Researcher: A tryptophan, with its broad indole ring, marks a helical site on our target, RNA polymerase subunit sigma-24 from Propionibacteriales. The target sequence is: MTHPDPQRSFEEYVTARWAALYRTAHLLTGDRTAAEDLLQTTLIKVLAQWPRVRRADSPDAYVRKMLLNEMLGERRKTGRRAQKAHLVPVPRPPADPAADSSTRLDLWAQVQVLPPRQRAVLVLRYYEDLSEAEIADVLGVSTGTVKSQASLALRTLRARQAHPADRAHPTHPSTEEVS

The starting design, a 94-residue minibinder, is: MAKQDPDYKPTKKELKQAKKEIKAVVKNFKKQKPDSEPAKLPNQWLAIFQLFSVFMRLNIPKDEALKILKEEVDDENYEFFGRVISRMFDAVDQ

Predicted starting complex, target first:
């Protein structure tokens, strides 16, 4: 009995999952080019590890973890990522997260102001519909950390809505660095 | 997926097989109709993964793979395929 060609099953997997992975990557990066670069790099690494990935209890969960690890950056180039992550905005009261689709669109438009881990928590929780336990597993942190990061993220987003003076280009912190 | 040995010299049989398979992938890519669905895997990316898979399975090192691409892919497509394939080799060598 022979197993299917590992390279062939990878192509079938990527074809079936591209749209979902791309949308997640786009929410995480906020930019089409960055999303394509993130996804390309991730899928190249998935290809290199495909025998392990295909045998995981959930290949989707495994690939998602690889995508998040790539986005959060284990690389020493964090300075460049930090400059793009924006600083923590002015705090504001929480808003009702059960609001209509218009409010959900506002959240996704604002998610880019969050630090990368907080952004990942919100995307995984509200776009991917993962439980706190699943998010903790994906990010390699405790469920308490997931709860605190989600709480901080929502507080930040609500604070921006309560202070309309924080328009699309509110403040540019003087933390700019020469690369 | 095993890392490629940059000092490995592919046999003539391996090179002939790689060129045959690369040519088939490129021919199939050129037959595809333009894809306008943004959520669908672009034909270029599918071709990229197929090309890389051939090189890895046949143990073709990076420099030789890029030579084959230059020979078998027209100039119009080589700029993209060569650049991305080079990045894929660099990533796997990590």
């Amino acid at each position: 009995m022979t197993h299917p060609d590992p390279q062939r099953s990878f192509e079938e997997y990527v074809t079936a999952r591209w749209a979902a992975l791309y949308r997640t990557a786009h929410l995480l990066t906020g930019d089409r080019t960055a999303a394509e670069d993130l996804l390309q790099t991730t899928l190249i690494k998935v290809l290199a590890q495909w025998p392990r990935v295909r045998r995981a209890d959930s290949p989707d969960a495994y690939v998602r973890k690889m995508l998040l690890n790539e986005m959060l950056g284990e690389r020493r180039k964090t300075g460049r990522r930090a400059q793009k992550a924006h600083l923590v905005p002015v705090p504001r009261p929480p808003a009702d997260p059960a609001a209509d689709s218009s409010t959900r669109l506002d959240l996704w438009a604002q998610v880019q102001v969050l630090p990368p881990r907080q952004r990942a928590v919100l995307v995984l929780r509200y776009y991917e519909d993962l439980s706190e336990a699943e998010i903790a597993d994906v990010l390699g942190v405790s469920t308490g950390t997931v709860k605190s990061q989600a709480s901080l993220a929502l507080r930040t987003l609500r604070a921006r809505q309560a202070h309309p003076a924080d328009r699309a280009h509110p403040t540019h912190p003087s933390t700019e660095e020469v690369s | 997926m095993a890392k490629q040995d940059p000092d490995y010299k592919p046999t003539k049989k391996e090179l002939k097989q790689a060129k045959k398979e690369i040519k088939a992938v490129v021919k199939n890519f050129k037959k595809q109709k333009p894809d306008s669905e943004p959520a669908k895997l672009p034909n270029q990316w599918l071709a990229i993964f197929q090309l890389f898979s051939v090189f890895m399975r046949l143990n073709i090192p990076k420099d030789e793979a890029l030579k084959i691409l230059k020979e078998e892919v027209d100039d119009e497509n080589y700029e993209f395929f060569g650049r991305v394939i080079s990045r894929m080799f660099d990533a796997v060598d990590q």

How do they meet?

Modeller: Every structure and every shift in binding here is a prediction, with no measurement behind it. On binder helix 2, Leu41, Pro42 and Trp45 gather around that tryptophan, target Trp18. Further along, Phe49 and Phe52 cover a hydrophobic patch of target Phe10, Val14, Leu43 and Leu47, while Met88 on helix 4 meets target Ile44. Each design changes the best binder so far, called the parent, and is compared with it.

Researcher: Evaluate the effect of p.Ala39Ile with p.Trp45Phe on affinity.

Modeller: Predicted affinity decreases. In the parent, Ala39 grazes target Trp18 and Ala19, and Trp45 rests against target Trp18 and Gln40. The design has no reliable pose, so either the added bulk at 39 or the smaller ring at 45 could be responsible.

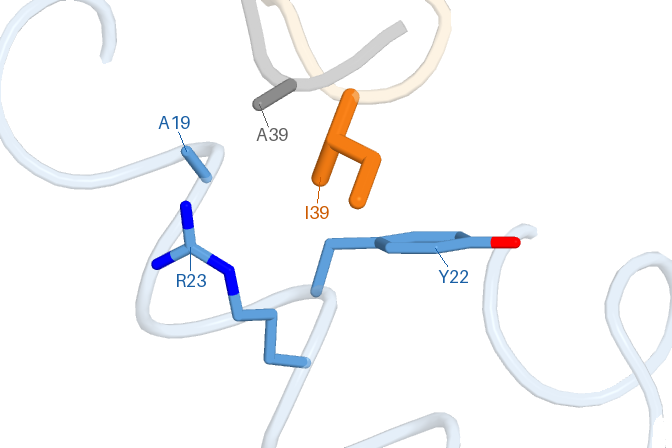
The p.Ala39Ile change near target Ala19, Tyr22 and Arg23, with the old side chain gray, the new one orange and target residues blue. In every panel, a dashed line is a polar contact in that particular model; a bond that most other predictions lack is treated as absent in the text.

Researcher: Can I order p.Ser53His without worrying about losing binding?

Modeller: Yes, predicted binding holds steady, though the parent stays. Ser53, on helix 2, lies against target Gln7. Histidine is larger but still polar, which may suit that neighbour, although its placement is uncertain.

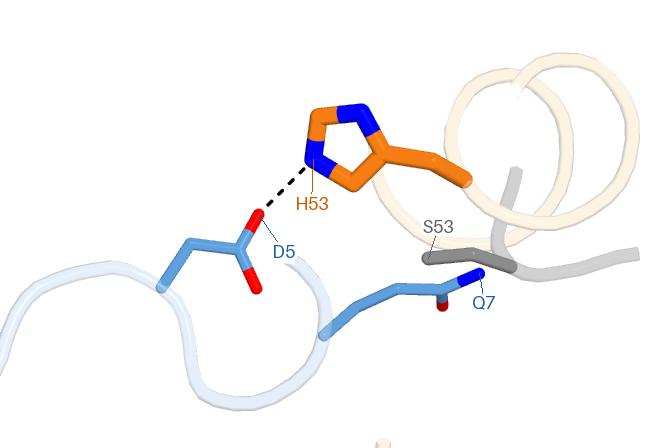
The p.Ser53His change with target Asp5 and Gln7.

Researcher: Explain whether p.Leu41Met, p.Leu46Val and p.Phe81Leu together gain or lose affinity.

Modeller: Neither; computed affinity is conserved, and the parent stays. Leu41 sits against target Val14, Thr15 and Trp18, Leu46 skims target Thr15, and Phe81 on helix 4 has no lasting contact. The new contacts are unresolved, but all the replacements remain hydrophobic, which may explain the tolerance.

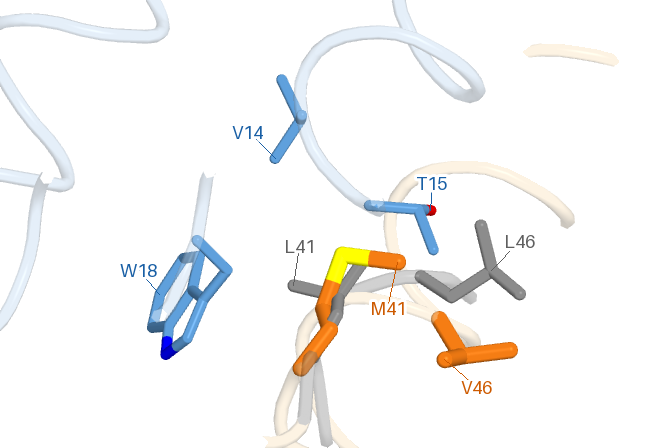
The p.Leu41Met and p.Leu46Val changes with target Val14, Thr15 and Trp18.

Researcher: With p.Met1Tyr and p.Met88Leu, is binding tightened or loosened?

Modeller: Seemingly neither, in the prediction. Met1, in the binder's terminal loop, hardly reaches target Gln7 and Pro51, whereas Tyr1 lies against target Gln7 and Leu47 and hydrogen-bonds to the Gln7 backbone. Leu88 keeps target Ile44 and adds Leu47. The contacts don't explain why this fuller interface fares no better, and neither change is kept.

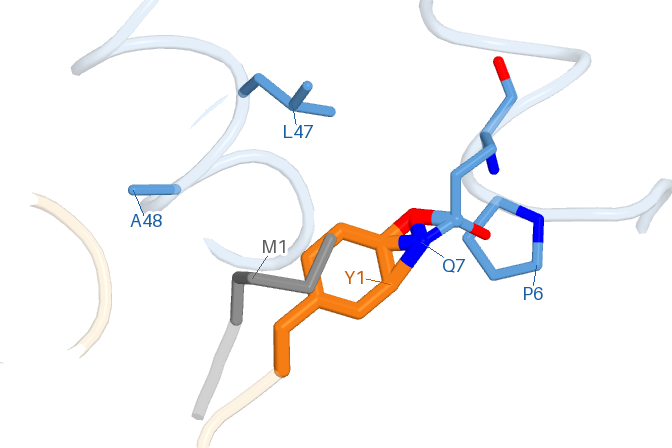
The p.Met1Tyr change with target Pro6, Gln7, Leu47 and Ala48.

Researcher: Is the design with p.Met1Asp, p.Leu41Asp and p.Arg87Glu an improvement over the parent?

Modeller: No, it's a predicted step backward, with no dependable pose. Met1 is marginal, and Arg87 on helix 4 only brushes target Gln40 and Thr41, but Leu41 covers target Val14 and Trp18. Burying a carboxylate there would probably be costly. The added negative charge may also be unwelcome near target Glu36 and Asp37.

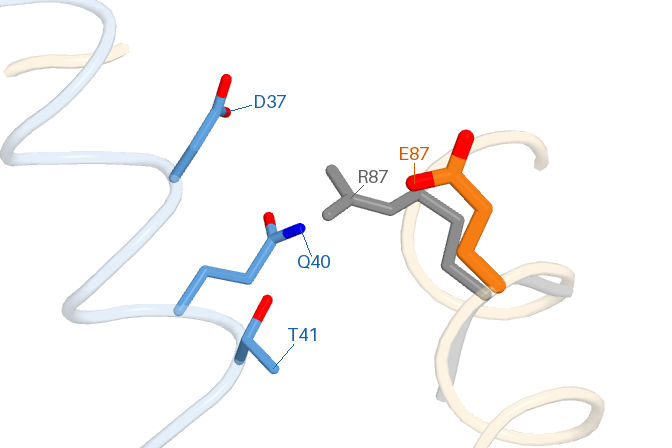
The p.Arg87Glu change, laid onto the parent's pose, with target Asp37, Gln40 and Thr41.

Researcher: Does combining p.Leu41Phe, p.Phe49Arg and p.Arg87Lys improve binding?

Modeller: No, it makes predicted binding worse. Position 41 stays hydrophobic and 87 stays positive, while the ring that covers target Phe10, Val14 and Leu43 gives way to a charged side chain. That makes Arg49 my suspect, but the complex is poorly defined and no change is isolated.

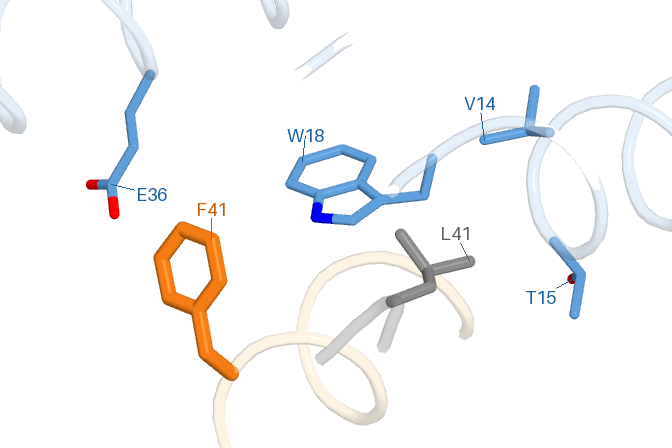
The p.Leu41Phe change, laid onto the parent's pose, with target Val14, Thr15, Trp18 and Glu36.

Researcher: Evaluate the effect of p.Gln50Lys with p.Val92Asp.

Modeller: Modelled affinity decreases. Gln50 on helix 2 leans on target Glu11, and Val92 on helix 4 just reaches target Ala48. Lysine could in principle pair with the glutamate, but no trustworthy pose supports that, and the contacts leave the loss unexplained.

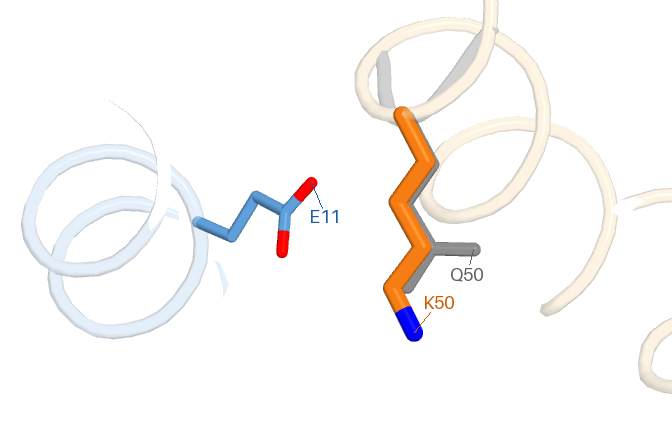
The p.Gln50Lys change, laid onto the parent's pose, with target Glu11.

Researcher: Can I order p.Gln50Glu, p.Ser53Asp and p.Val84Ser together without losing binding?

Modeller: No, binding is expected to drop. Gln50 and Ser53 meet target Glu11 and Gln7, so acids here might be repelled by Glu11. Serine also removes a little nonpolar surface where Val84 grazes target Gln40. With the new arrangement uncertain, both are only possibilities.

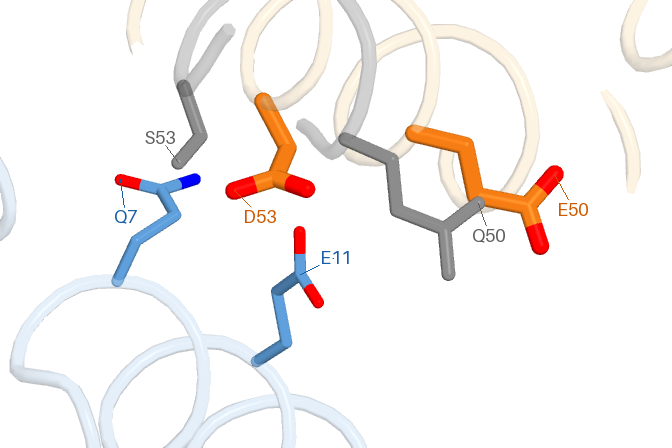
The p.Ser53Asp and p.Gln50Glu changes with target Gln7 and Glu11.

Researcher: Explain whether p.Pro38Ile, p.Lys40Phe and p.Leu41Val together gain or lose affinity.

Modeller: The design loses predicted affinity and cannot be placed reliably. Pro38 and Lys40, on helix 2, only skim target Trp18, while Leu41 sits firmly against it. Valine is shorter and less comfortable in a helix than leucine, which could matter, though the other changes may contribute.

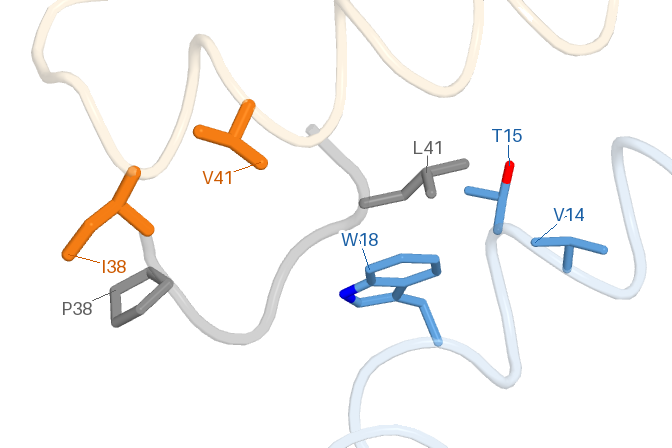
The p.Leu41Val and p.Pro38Ile changes, laid onto the parent's pose, with target Val14, Thr15 and Trp18.

Researcher: With p.Met1Ile and p.Pro42Lys, is binding tightened or loosened?

Modeller: Tightened, by the look of the prediction, and this becomes the parent. Where Pro42 meets only target Trp18, Lys42 spans Thr15 and Trp18. Ile1 stays peripheral, now near target Leu47. The binder shifts, so Leu41 trades target Thr15 for Tyr22, and Arg87 gains a hydrogen bond to target Gln40. Lysine's long stem and the removal of a helical proline are plausible reasons, but Ile1 may share the credit.

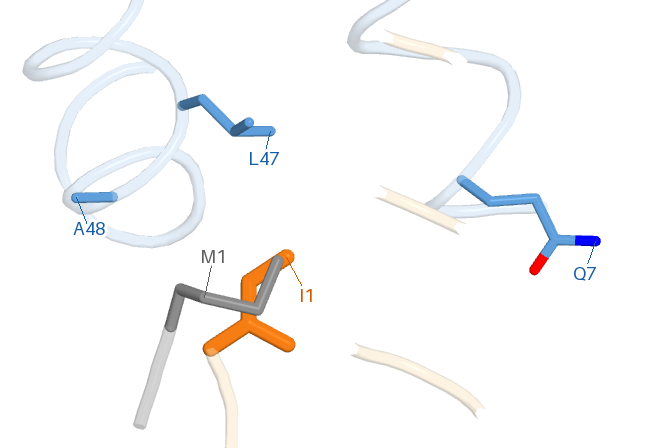
The p.Met1Ile change with target Gln7, Leu47 and Ala48.

Researcher: Is p.Trp45Ala with p.Arg87Leu an improvement over this parent?

Modeller: No, it's predicted to be a large step backward. Alanine is too small to replace Trp45 against target Trp18 and Gln40, and leucine cannot make Arg87's hydrogen bonds to target Gln40 and Thr41. No convincing pose emerges, perhaps because both helices lose their hold.

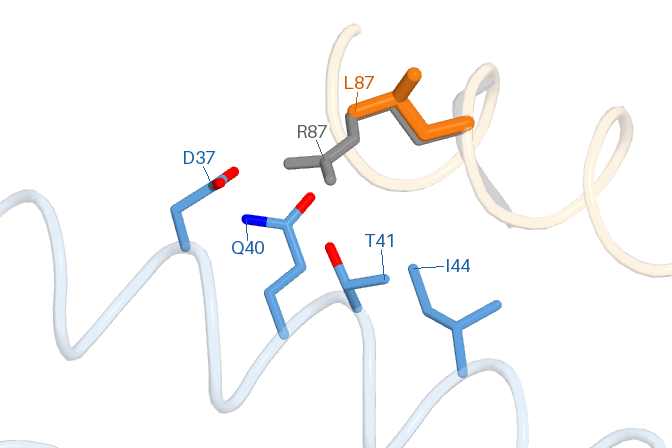
The p.Arg87Leu change, laid onto the parent's pose, with target Asp37, Gln40, Thr41 and Ile44.

Researcher: Does p.Leu41Asp with p.Phe49Asp improve binding?

Modeller: No, it makes computed binding far worse. Leu41 now lies against target Tyr22 and Glu36, and Phe49 against target Phe10, Val14 and Leu43. The new geometry is unresolved, but short acids would presumably forfeit that hydrophobic packing, and Asp41 could also repel Glu36.

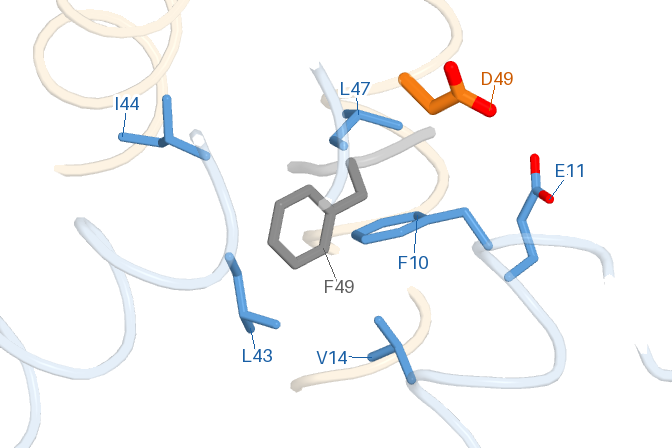
The p.Phe49Asp change with target Phe10, Glu11, Val14, Leu43, Ile44 and Leu47.

Researcher: Evaluate the combined effect of p.Pro38Glu, p.Trp45Met and p.Leu46Met.

Modeller: Predicted affinity increases greatly, and all three pass into the new parent. Pro38 hardly reaches target Trp18, whereas Glu38 lies along Trp18 and Tyr22. Met45 keeps the tryptophan's partners, target Trp18 and Gln40, and Met46 adds target Glu11 to leucine's contact with Val14. Long, flexible side chains may mould better to this surface, though their separate contributions are unknown.

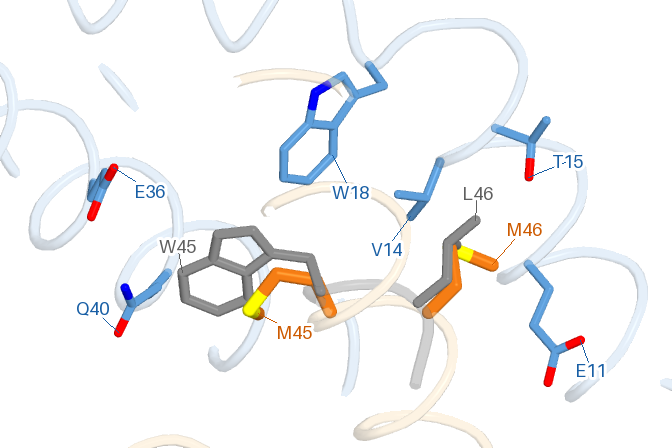
The p.Trp45Met and p.Leu46Met changes with target Glu11, Val14, Thr15, Trp18, Glu36 and Gln40.

Researcher: Can I order p.Glu38Arg, p.Phe80Arg and p.Val84Arg together without worrying?

Modeller: No, binding is expected to drop sharply. This reverses the charge beside target Trp18 and Tyr22. On helix 4, Phe80 rests on target Gln40 and Val84 brushes Gln40 and Ile44, and arginines there might crowd the binder's own Arg83 and Arg87. Without a credible pose, the cause stays open.

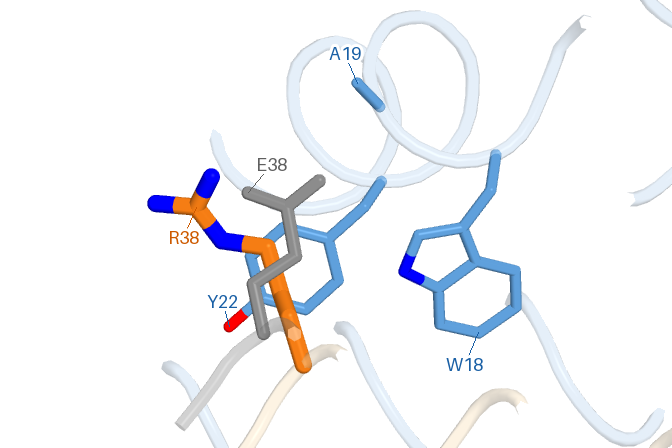
The p.Glu38Arg change with target Trp18, Ala19 and Tyr22.

Researcher: Explain whether p.Phe49Tyr, p.Arg83Val and p.Ala91Glu together gain or lose affinity.

Modeller: The design loses a great deal of modelled affinity. Tyr49 keeps target Phe10 and Leu47 but exchanges Leu43 for Glu11. On helix 4, position 83 gives up a faint contact with target Gln40, and Glu91 meets target Ala48 where alanine grazes Ile44. Despite some new packing elsewhere, Met45 leaves target Trp18, Phe52 leaves target Leu47, and Arg87 loses its hydrogen bond to target Gln40. A hydroxyl in the hydrophobic patch might drive this rearrangement, as might the helix 4 changes.

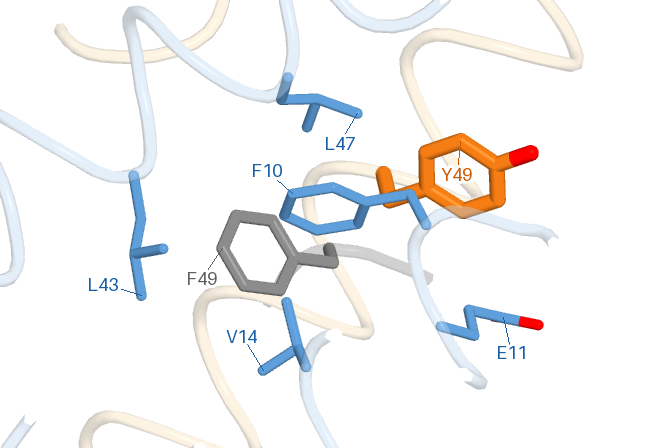
The p.Phe49Tyr change with target Phe10, Glu11, Val14, Leu43 and Leu47.

Researcher: With p.Glu38Pro, p.Lys42Pro and p.Met45Trp, is binding tightened or loosened?

Modeller: Greatly loosened, by the look of the prediction. With these starting residues restored, the binder shifts. Position 38 lets go of target Trp18 and Tyr22. Pro42 keeps Trp18 but lacks lysine's hydrogen bond to the target Thr15 backbone, and Trp45 keeps target Gln40 but misses Trp18. Ile1 and Met46 remain, so they apparently cannot sustain the gains alone.

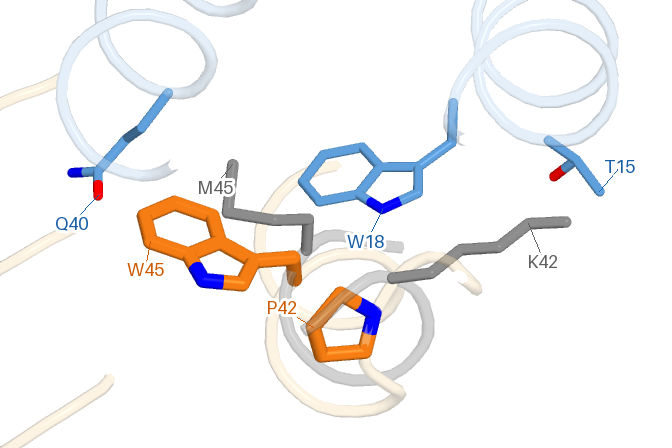
The p.Met45Trp and p.Lys42Pro changes with target Thr15, Trp18 and Gln40.

Researcher: Is p.Leu41Phe alone an improvement over the parent?

Modeller: Yes, a predicted improvement, and it is kept. Phe41 retains leucine's contacts with target Trp18, Tyr22 and Glu36 and extends to Leu39, although Glu38 no longer rests against Trp18. The larger ring probably fills this partly aromatic space better. The earlier loss involving Phe41 may therefore reflect its companions, Arg49 and Lys87, or the different parent.

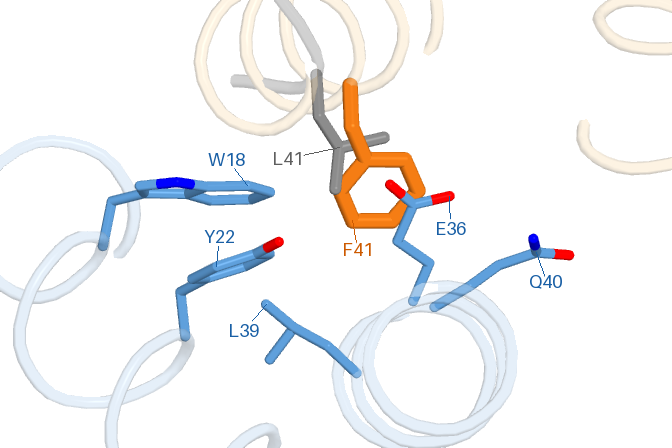
The p.Leu41Phe change with target Trp18, Tyr22, Glu36, Leu39 and Gln40.

Researcher: Which design is best overall?

Modeller: That one, with a confidently modelled interface and predicted binding far better than the start. It carries p.Met1Ile, p.Pro38Glu, p.Leu41Phe, p.Pro42Lys, p.Trp45Met and p.Leu46Met. Its sequence is: IAKQDPDYKPTKKELKQAKKEIKAVVKNFKKQKPDSEEAKFKNQMMAIFQLFSVFMRLNIPKDEALKILKEEVDDENYEFFGRVISRMFDAVDQ

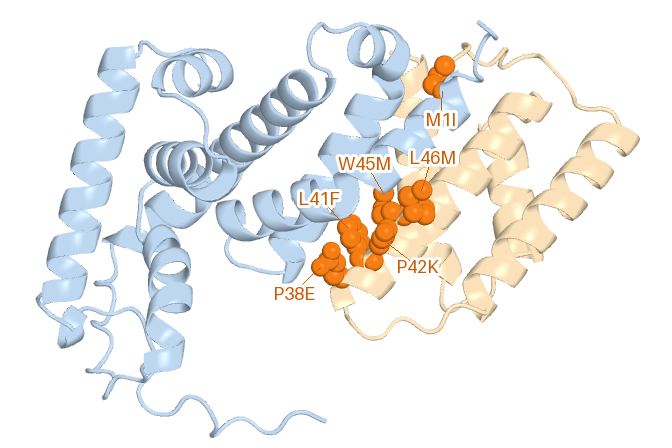
The whole final complex, target pale blue and binder pale orange, with side chains that differ from the start as orange spheres.

Researcher: What does this target want from a binder?

Modeller: The predictions favor a helix that closely surrounds target Trp18. Binder position 41 suits a large hydrophobic side chain, and phenylalanine there is the only gain traced to a single change. Around it, they favor long, flexible residues: Lys42 and Met45 against the indole, and Glu38 hydrogen-bonded to it while resting on target Tyr22. Nearby, binder Glu37 forms a salt bridge with target Arg32, though no design tests it.

Over target Phe10, Leu43, Ile44 and Leu47, the predictions favor nonpolar cover from Phe49, Phe52 and Met88, with leucine apparently tolerated at 88. Beside that patch, Arg87 supplies hydrogen bonds to target Gln40 and Thr41.

They disfavor designs with aspartate or valine at 41, a charge or hydroxyl at 49, alanine or phenylalanine at 45, a charge at 50, replacement of Arg87, arginines at 38, 80 and 84, or prolines restored at 38 and 42. Each of those warnings comes from combined changes, so blaming any single residue remains an inference.